The target is a cytidylate kinase family protein from an unclassified Candidatus Micrarchaeota archaeon.

Target sequence: MIVAISGQSGCGNTTVTGILEEKHGFNRINFTFRDLAKEKETTLEDVVAKAASNPAMDLELDRRLLELVAKEKGDAVIGTRMAIWLDSQKVCNRLGVLQQKLPKIDLKVWLYAPLEVRAARNAIAKPGETPSFTKKRDEDDRKRYKTLYGVDVLEHDFVDLTVNVAKFDAESVAAIIAAAAKRIQK

Starting minibinder sequence: MTKEEFEELVKLFKKYDGFEYFKEGNHIKVYVDGSLIELKYSGDISYEIMLDILKVILKYLEKK

In silico complex, binder last:
């Protein structure tokens, strides 16, 4: 069983996927610039600086993520910005990955909340972050993924499950997703 | 059988303000206190999935 969860900054993707891993028996699949820095025996700062001028580094993260997904044998969750699009024709073509060789992503989830809610959550993690910073990040993300893949991250009506996270705590959101995943797995 | 269980569970939610339920085919929308949970699953188990989701939500509401 493979679950993909995406949402804009401040929707709680990291917290929800952490609870799915800790309490619901999912392996959390991710590959980050920190992982890449460890492999290249360099600093995270060096990798991030190179990524700012080299879109190939963003592509490498997603390619490595897909490699981990292709090897997955158990229950897993992917909680990245691109998670629900990773098996799309556009993304697979760009990465040179055969879509047919990927395991099925059994449940695609979109998490959403109003900008003010998302900004308030981001400000808890990093004091001083304002709604304008969160909005700018949303705009930058949208532009980046359009450039990298031709994907508009605001077009997600294809997902199986949408959850408004403004009123539900992360434990409840994780339990909702786990219940859906368990039913589908039968 | 599962449709009947779903309708019984929906009745329990009607005592909570802000509960709304809409269904068209496999597309199920539930509003709980104005917050949307929307299921668009292509399989014919949509009732079963939403039934299990509603049980989780009811447990959450009873803690409040």
């Amino acid at each position: 069983m493979i679950v993909a969860i995406s949402g804009q900054s401040g929707c709680g993707n990291t917290t929800v996927t952490g609870i799915l891993e800790e309490k619901h028996g999912f392996n959390r699949i991710n590959f980050t610039f920190r992982d890449l820095a460890k492999e290249k025996e360099t600093t995270l700062e060096d990798v991030v600086a190179k990524a700012a001028s080299n879109p190939a580094m963003d592509l490498e993260l997603d390619r490595r993520l897909l490699e981990l997904v292709a090897k997955e044998k158990g229950d897993a969750v992917i909680g990245t910005r691109m998670a629900i699009w990773l098996d799309s024709q556009k993304v697979c073509n760009r990465l040179g990955v055969l879509q047919q060789k990927l395991p099925k992503i059994d449940l695609k989830v979109w998490l959403y909340a109003p900008l003010e809610v998302r900004a308030a959550r981001n400000a808890i993690a990093k004091p001083g972050e304002t709604p304008s910073f969160t909005k700018k990040r949303d705009e930058d993300d949208r532009k980046r993924y359009k450039t990298l893949y031709g994907v508009d991250v605001l077009e997600h009506d294809f997902v199986d499950l949408t959850v408004n996270v403004a009123k539900f705590d992360a434990e409840s959101v994780a339990a909702i997703i786990a219940a859906a995943a368990k039913r589908i797995q039968k | 059988m599962t449709k009947e269980e779903f309708e019984e569970l929906v009745k329990l939610f009607k005592k909570y303000d802000g509960f709304e339920y809409f269904k068209e085919g496999n597309h199920i929308k539930v509003y709980v206190d104005g917050s949307l949970i929307e299921l668009k699953y292509s399989g014919d188990i949509s009732y079963e999935i939403m039934l299990d989701i509603l049980k989780v939500i009811l447990k959450y509401l009873e803690k409040k």

All structures and outcomes here come from computational predictions, evaluated at the binding interface, and none is measured.

Does L39A leave binding unchanged?

Result: No, predicted binding drops sharply. Leu39, on the binder's third strand, only grazes the target's Asp160 and Leu161, yet with alanine the complex can no longer be modelled with confidence. So slight a contact hardly explains the loss, and the leucine may instead help hold the binder in shape.

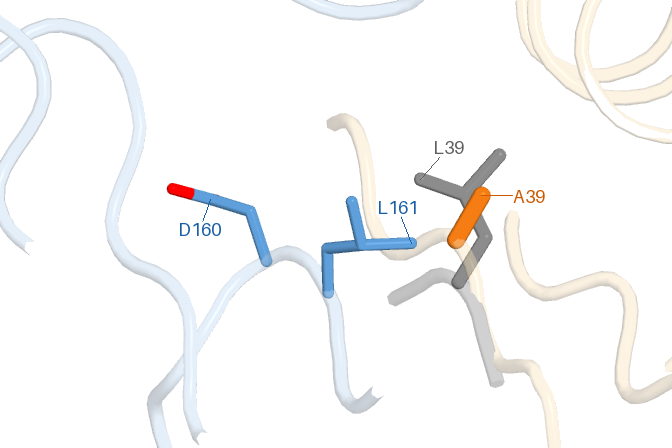
L39A near the target's Asp160 and Leu161, with the old side chain gray, the new one orange and target residues blue. The close-ups each come from a single predicted structure, whose polar contacts are dashed; some don't hold up in repeat predictions, and the text doesn't count them.

How does K40G compare with the reference, meaning the best design so far?

Result: It is predicted to underperform. The binder's Lys40 pairs backbone to backbone with the target's Asp160 and also hydrogen-bonds to the backbone of Asp157. Glycine keeps only the pairing, and the binder's Ile45 loses touch with the target's Ile184. The missing side chain and a more flexible strand could both contribute.

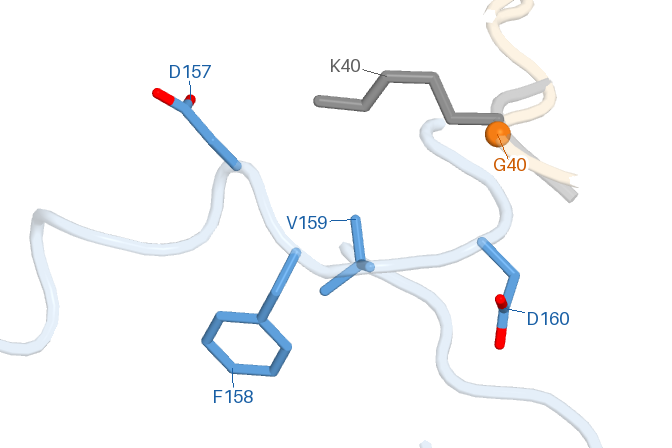
K40G beside target residues Asp157, Phe158, Val159 and Asp160.

Is the I57F candidate predicted to bind more strongly?

Result: No, it appears to bind far more weakly. Ile57, on the binder's second helix, rests against the target's Ile176. Phenylalanine yields no reliable bound structure, perhaps because its rigid ring is too bulky for this spot.

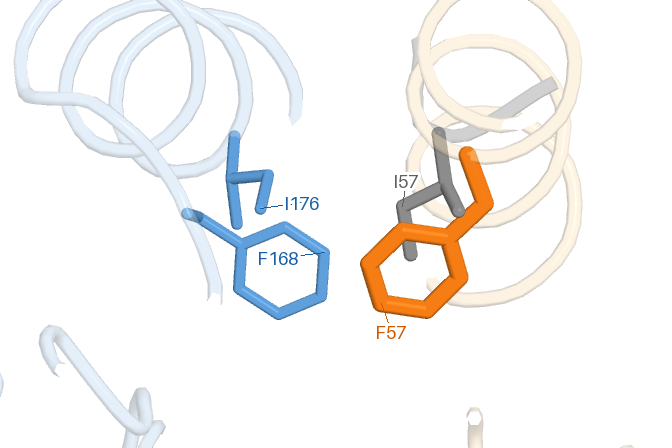
I57F with the target's Phe168 and Ile176.

Would L36E tighten or loosen the grip on the target?

Result: Tighten it, by prediction. Leu36 on the binder's third strand offers only a backbone hydrogen bond to the target's Asn164. Glutamate keeps this and adds a hydrogen bond to the target's Tyr112, which a leucine side chain cannot make. That seems to outweigh the contacts the binder's Ser35 loses with the target's Asn164 and Lys167. This candidate becomes the reference.

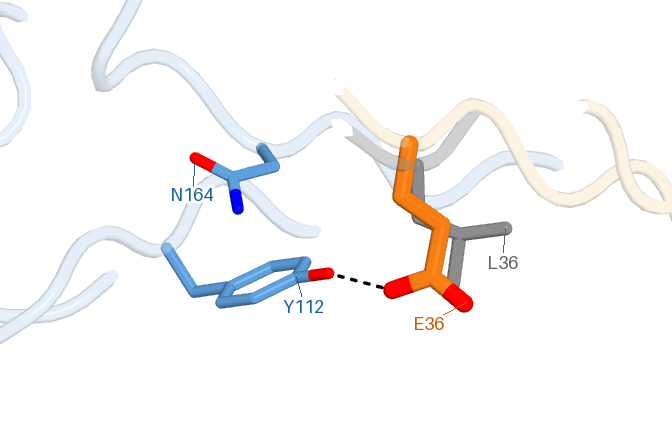
L36E with the target's Tyr112 and Asn164.

Say we engineer D33A/I45N/I49M into the binder. Gain, loss, or no real change?

Result: A large predicted loss. Asp33, in a binder loop, brushes the target's Lys167. On the second helix, Ile45 and Ile49 both lie against the target's Arg183 and Ile184, and Ile49 also reaches Ala180. The candidate has no dependable binding pose. Polar asparagine and flexible methionine may spoil this hydrophobic patch, but no single mutation can be blamed.

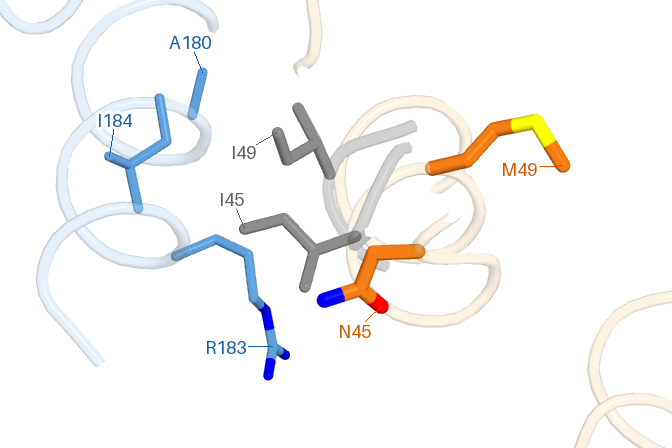
I49M and I45N, laid onto the earlier design's pose, near the target's Ala180, Arg183 and Ile184.

Does binding stay the same with D52M?

Result: No, computed binding goes down. Asp52, on the binder's second helix, forms a salt bridge with the target's Arg183, whereas methionine merely packs against Arg183 and Ala179. The binder's Glu48 picks up a salt bridge to that arginine and Ser35 gains contacts with the target's Lys167, but these apparently cannot replace a negative charge at position 52.

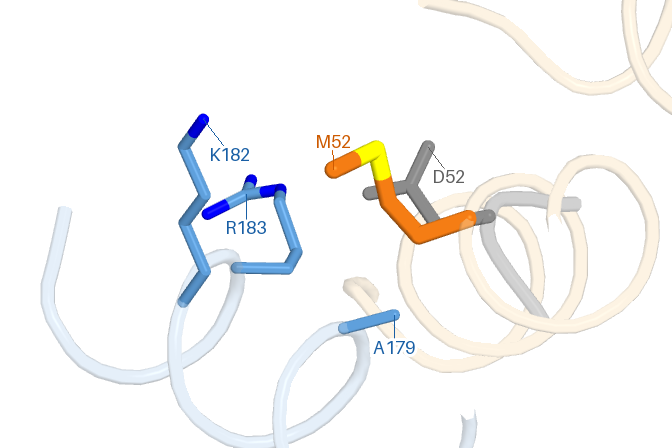
D52M with the target's Ala179, Lys182 and Arg183.

How does Y41H fare against the reference?

Result: It is expected to fall far short. Tyr41, in the loop after the binder's third strand, leans on the target's Asp160 and Ile184, and so does histidine. However, the binder's Ile45 loses the target's Arg183 and Ile184, and Ile57 loses Ile176, while Tyr60 gains a contact with Asp169. The smaller, more polar ring may leave the second helix less well seated.

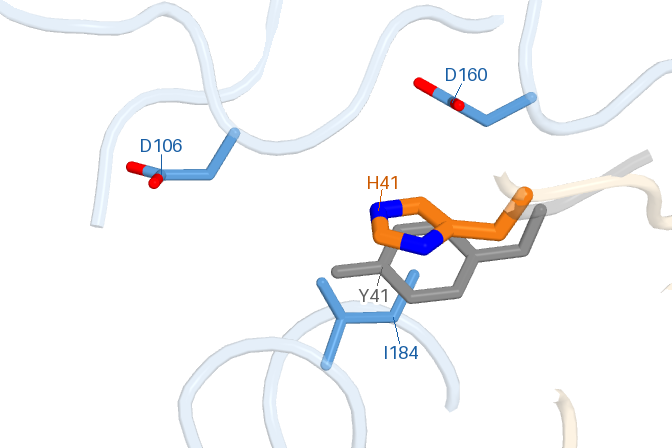
Y41H with the target's Asp106, Asp160 and Ile184.

Is the E48Q candidate predicted to be a stronger binder?

Result: No, it appears comparable. Glutamate and glutamine at this position on the binder's second helix both lie against the target's Arg183. That contact seems not to need a charge, and the reference stays as it is.

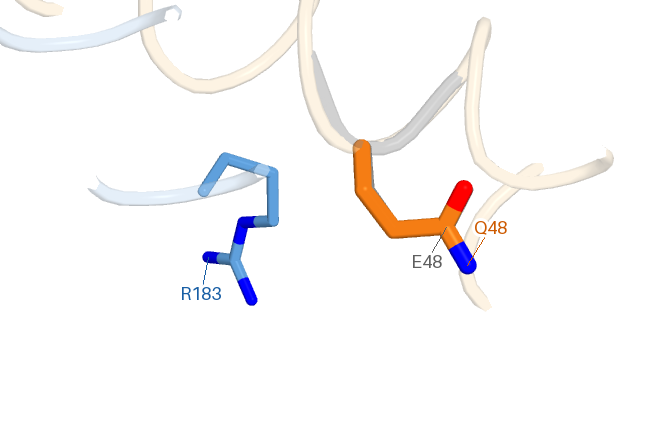
E48Q beside the target's Arg183.

Would E38K/L39N/Y41L make the grip tighter or looser?

Result: Much looser, in the prediction. The mutated binder positions keep their target contacts: 38 pairs with the backbone of Thr162, 39 skims Asp160 and Leu161, and 41 touches Asp160 and Ile184. Elsewhere, the binder's Ser35 gains contacts with the target's Asn164 and Lys167, but Ile45 loses Ile184 and Ile57 loses Ile176. Those losses echo Y41H, hinting at a poorly seated helix, though this candidate alone cannot separate the mutations.

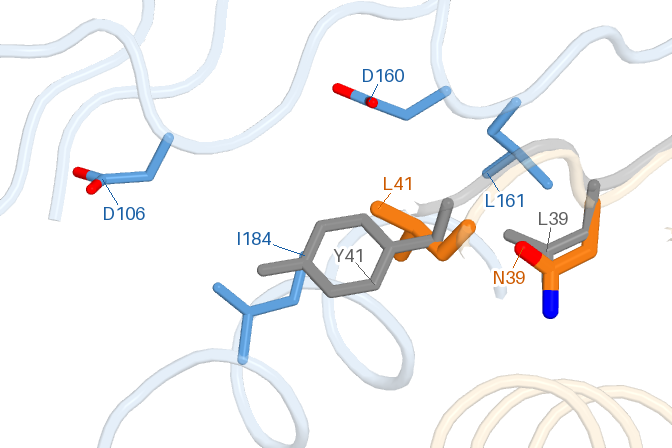
Y41L and L39N with the target's Asp106, Asp160, Leu161 and Ile184.

Suppose the binder carries E38I/Y41F/Y60F. Gain, loss, or no real change?

Result: A heavy computed loss. The binder shifts on the target. Its Ile38 lacks the backbone bond to Thr162 and only grazes Val163 and Asn164, while Phe41 just brushes Asp160. Phe60, on the second helix, touches the target's Phe168, Asp169 and Ser172 but lacks tyrosine's hydrogen bond to the Lys167 backbone.

The binder's Glu36 also loses its bonds to Tyr112 and Asn164, and Ser35 loses Phe168. Although Lys40 gains a salt bridge with the target's Asp157 and a contact with Thr162, the disrupted strand pairing probably costs more. Which mutation causes it is unresolved.

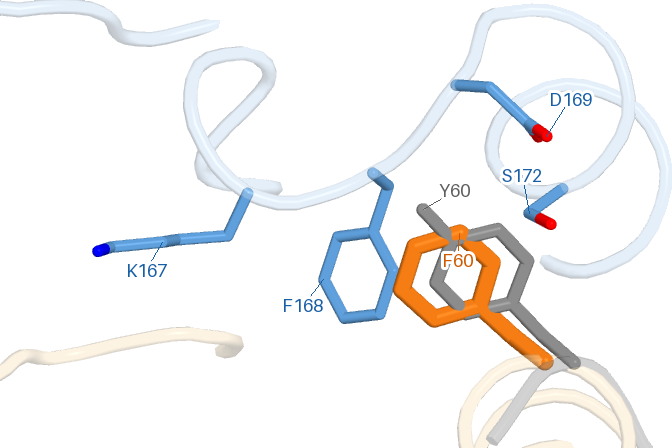
Y60F with the target's Lys167, Phe168, Asp169 and Ser172.

Does E38K on its own leave binding unchanged?

Result: No, modelled binding goes up. Lysine keeps this strand position's backbone bond with the target's Thr162 and now packs against that residue too. A positive charge probably also suits the nearby target Asp157 better than a negative one. The binder's Val32 gains a contact with the target's Phe168 and Asp33 one with Lys167, while Ser35 trades Phe168 for Asn164.

This candidate becomes the reference, and it suggests that the earlier loss with E38K/L39N/Y41L comes from one or both of the other mutations.

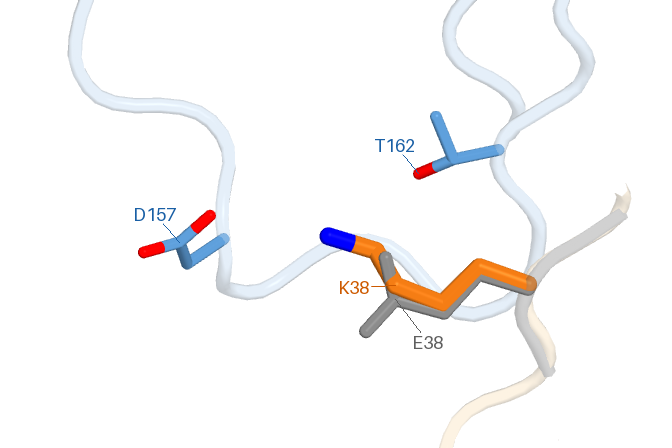
E38K with the target's Asp157 and Thr162.

How does F6L measure up to the reference?

Result: It is predicted to roughly match it. Position 6, on the binder's first helix, makes no lasting target contact as either phenylalanine or leucine. A salt bridge appears between the binder's Asp33 and the target's Lys167 without a clear benefit, and the reference is kept.

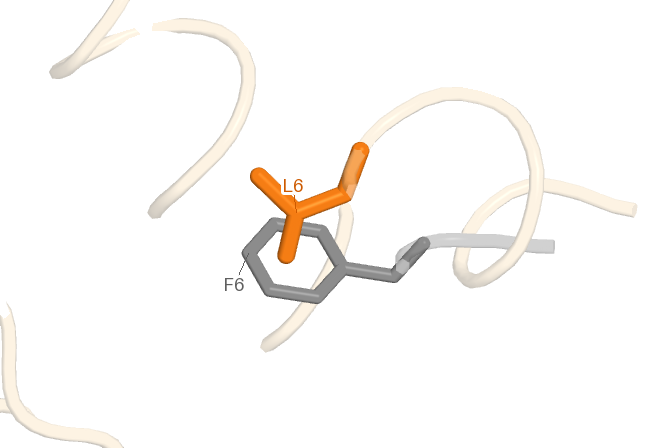
F6L, with no target residue close enough to be drawn.

Is V56I predicted to strengthen binding?

Result: No, binding appears much weaker. Valine and isoleucine on the binder's second helix both meet the target's Ala175 and Ile176, and the binder's Tyr60 even adds a contact with Asp169. The contacts do not explain the drop, though the extra carbon may crowd a snug fit between helices.

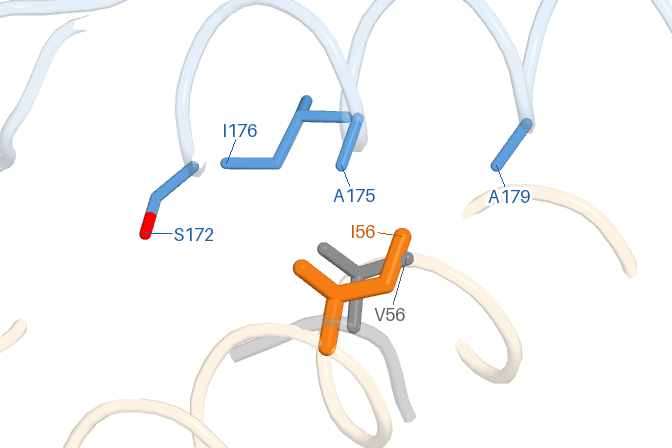
V56I with the target's Ser172, Ala175, Ile176 and Ala179.

Would I49W tighten or loosen the binder's hold?

Result: Loosen it greatly, as modelled. The binder's Ile49 nestles among Ala180, Arg183 and Ile184 on the target's helix. With tryptophan, no convincing complex emerges, probably because its double ring cannot fit there.

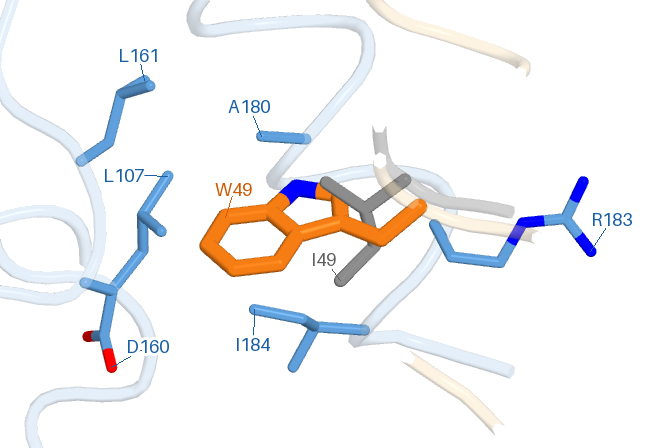
I49W with the target's Leu107, Asp160, Leu161, Ala180, Arg183 and Ile184.

Say we introduce T2P/F6L/E48L. Gain, loss, or no real change?

Result: A predicted gain. Binder positions 2 and 6, in the first helix, make no steady target contact before or after. In the current reference, Glu48 both packs against the target's Arg183 and forms a salt bridge with it, and leucine keeps only the packing. The salt bridge from the binder's Asp33 to the target's Lys167 appears again.

Leucine may suit the arginine's hydrocarbon stem, and proline may steady the start of the helix. F6L alone makes little difference, but neither T2P nor E48L is tested singly, so the credit stays with the set. All three are carried forward.

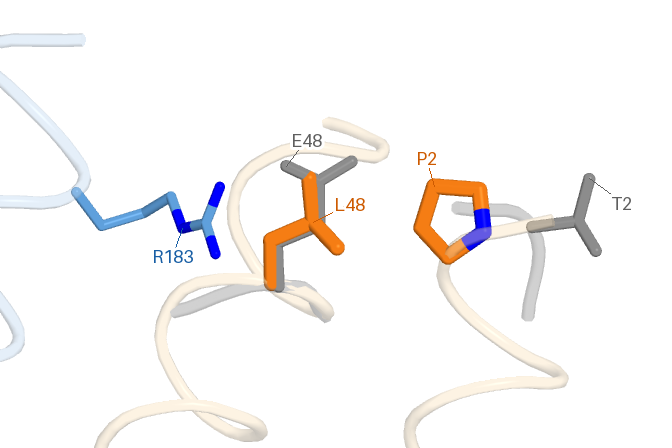
E48L and T2P, with the target's Arg183.

The best design overall carries T2P/F6L/L36E/E38K/E48L. It has a confidently modelled interface and is predicted to bind far better than the starting design.

Final sequence: MPKEELEELVKLFKKYDGFEYFKEGNHIKVYVDGSEIKLKYSGDISYLIMLDILKVILKYLEKK

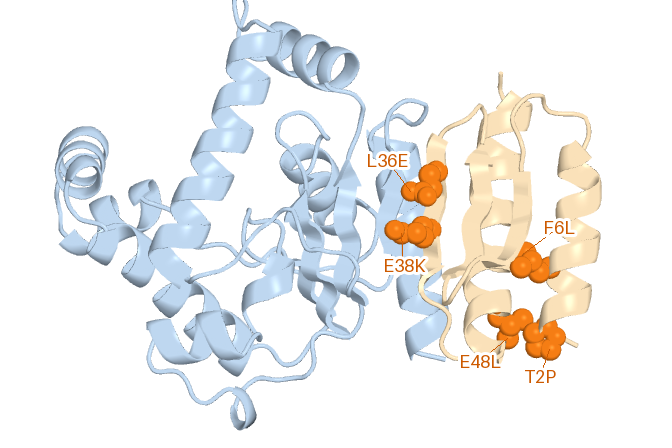
The final complex, with the target pale blue, the binder pale orange and the side chains that differ from the start as orange spheres.

What does this target want from a binder?

The predictions favor a strand whose positions 36, 38 and 40 pair backbone to backbone with the target's Asn164, Thr162 and Asp160. Glutamate at 36 reaches the target's Tyr112, and lysine at 38 forms a salt bridge with Asp157 in the final model. Lysine is preferred to glycine at 40. Nearby, the binder's Val32 and Ile37 cover the target's Phe168, and Asp33 pairs with Lys167.

They also favor compact hydrophobic side chains on the binder's second helix: Ile49 against the target's Ala180, Arg183 and Ile184, Val56 against Ala175 and Ile176, and Ile53 and Ile57 against Ile176. The target's Arg183 is best met by aspartate at 52, while position 48 can do without a charge.

The changes to avoid, by these predictions, are added bulk at binder positions 49, 56 and 57, and replacement of Leu39 or Tyr41, since every candidate that alters either one fares far worse.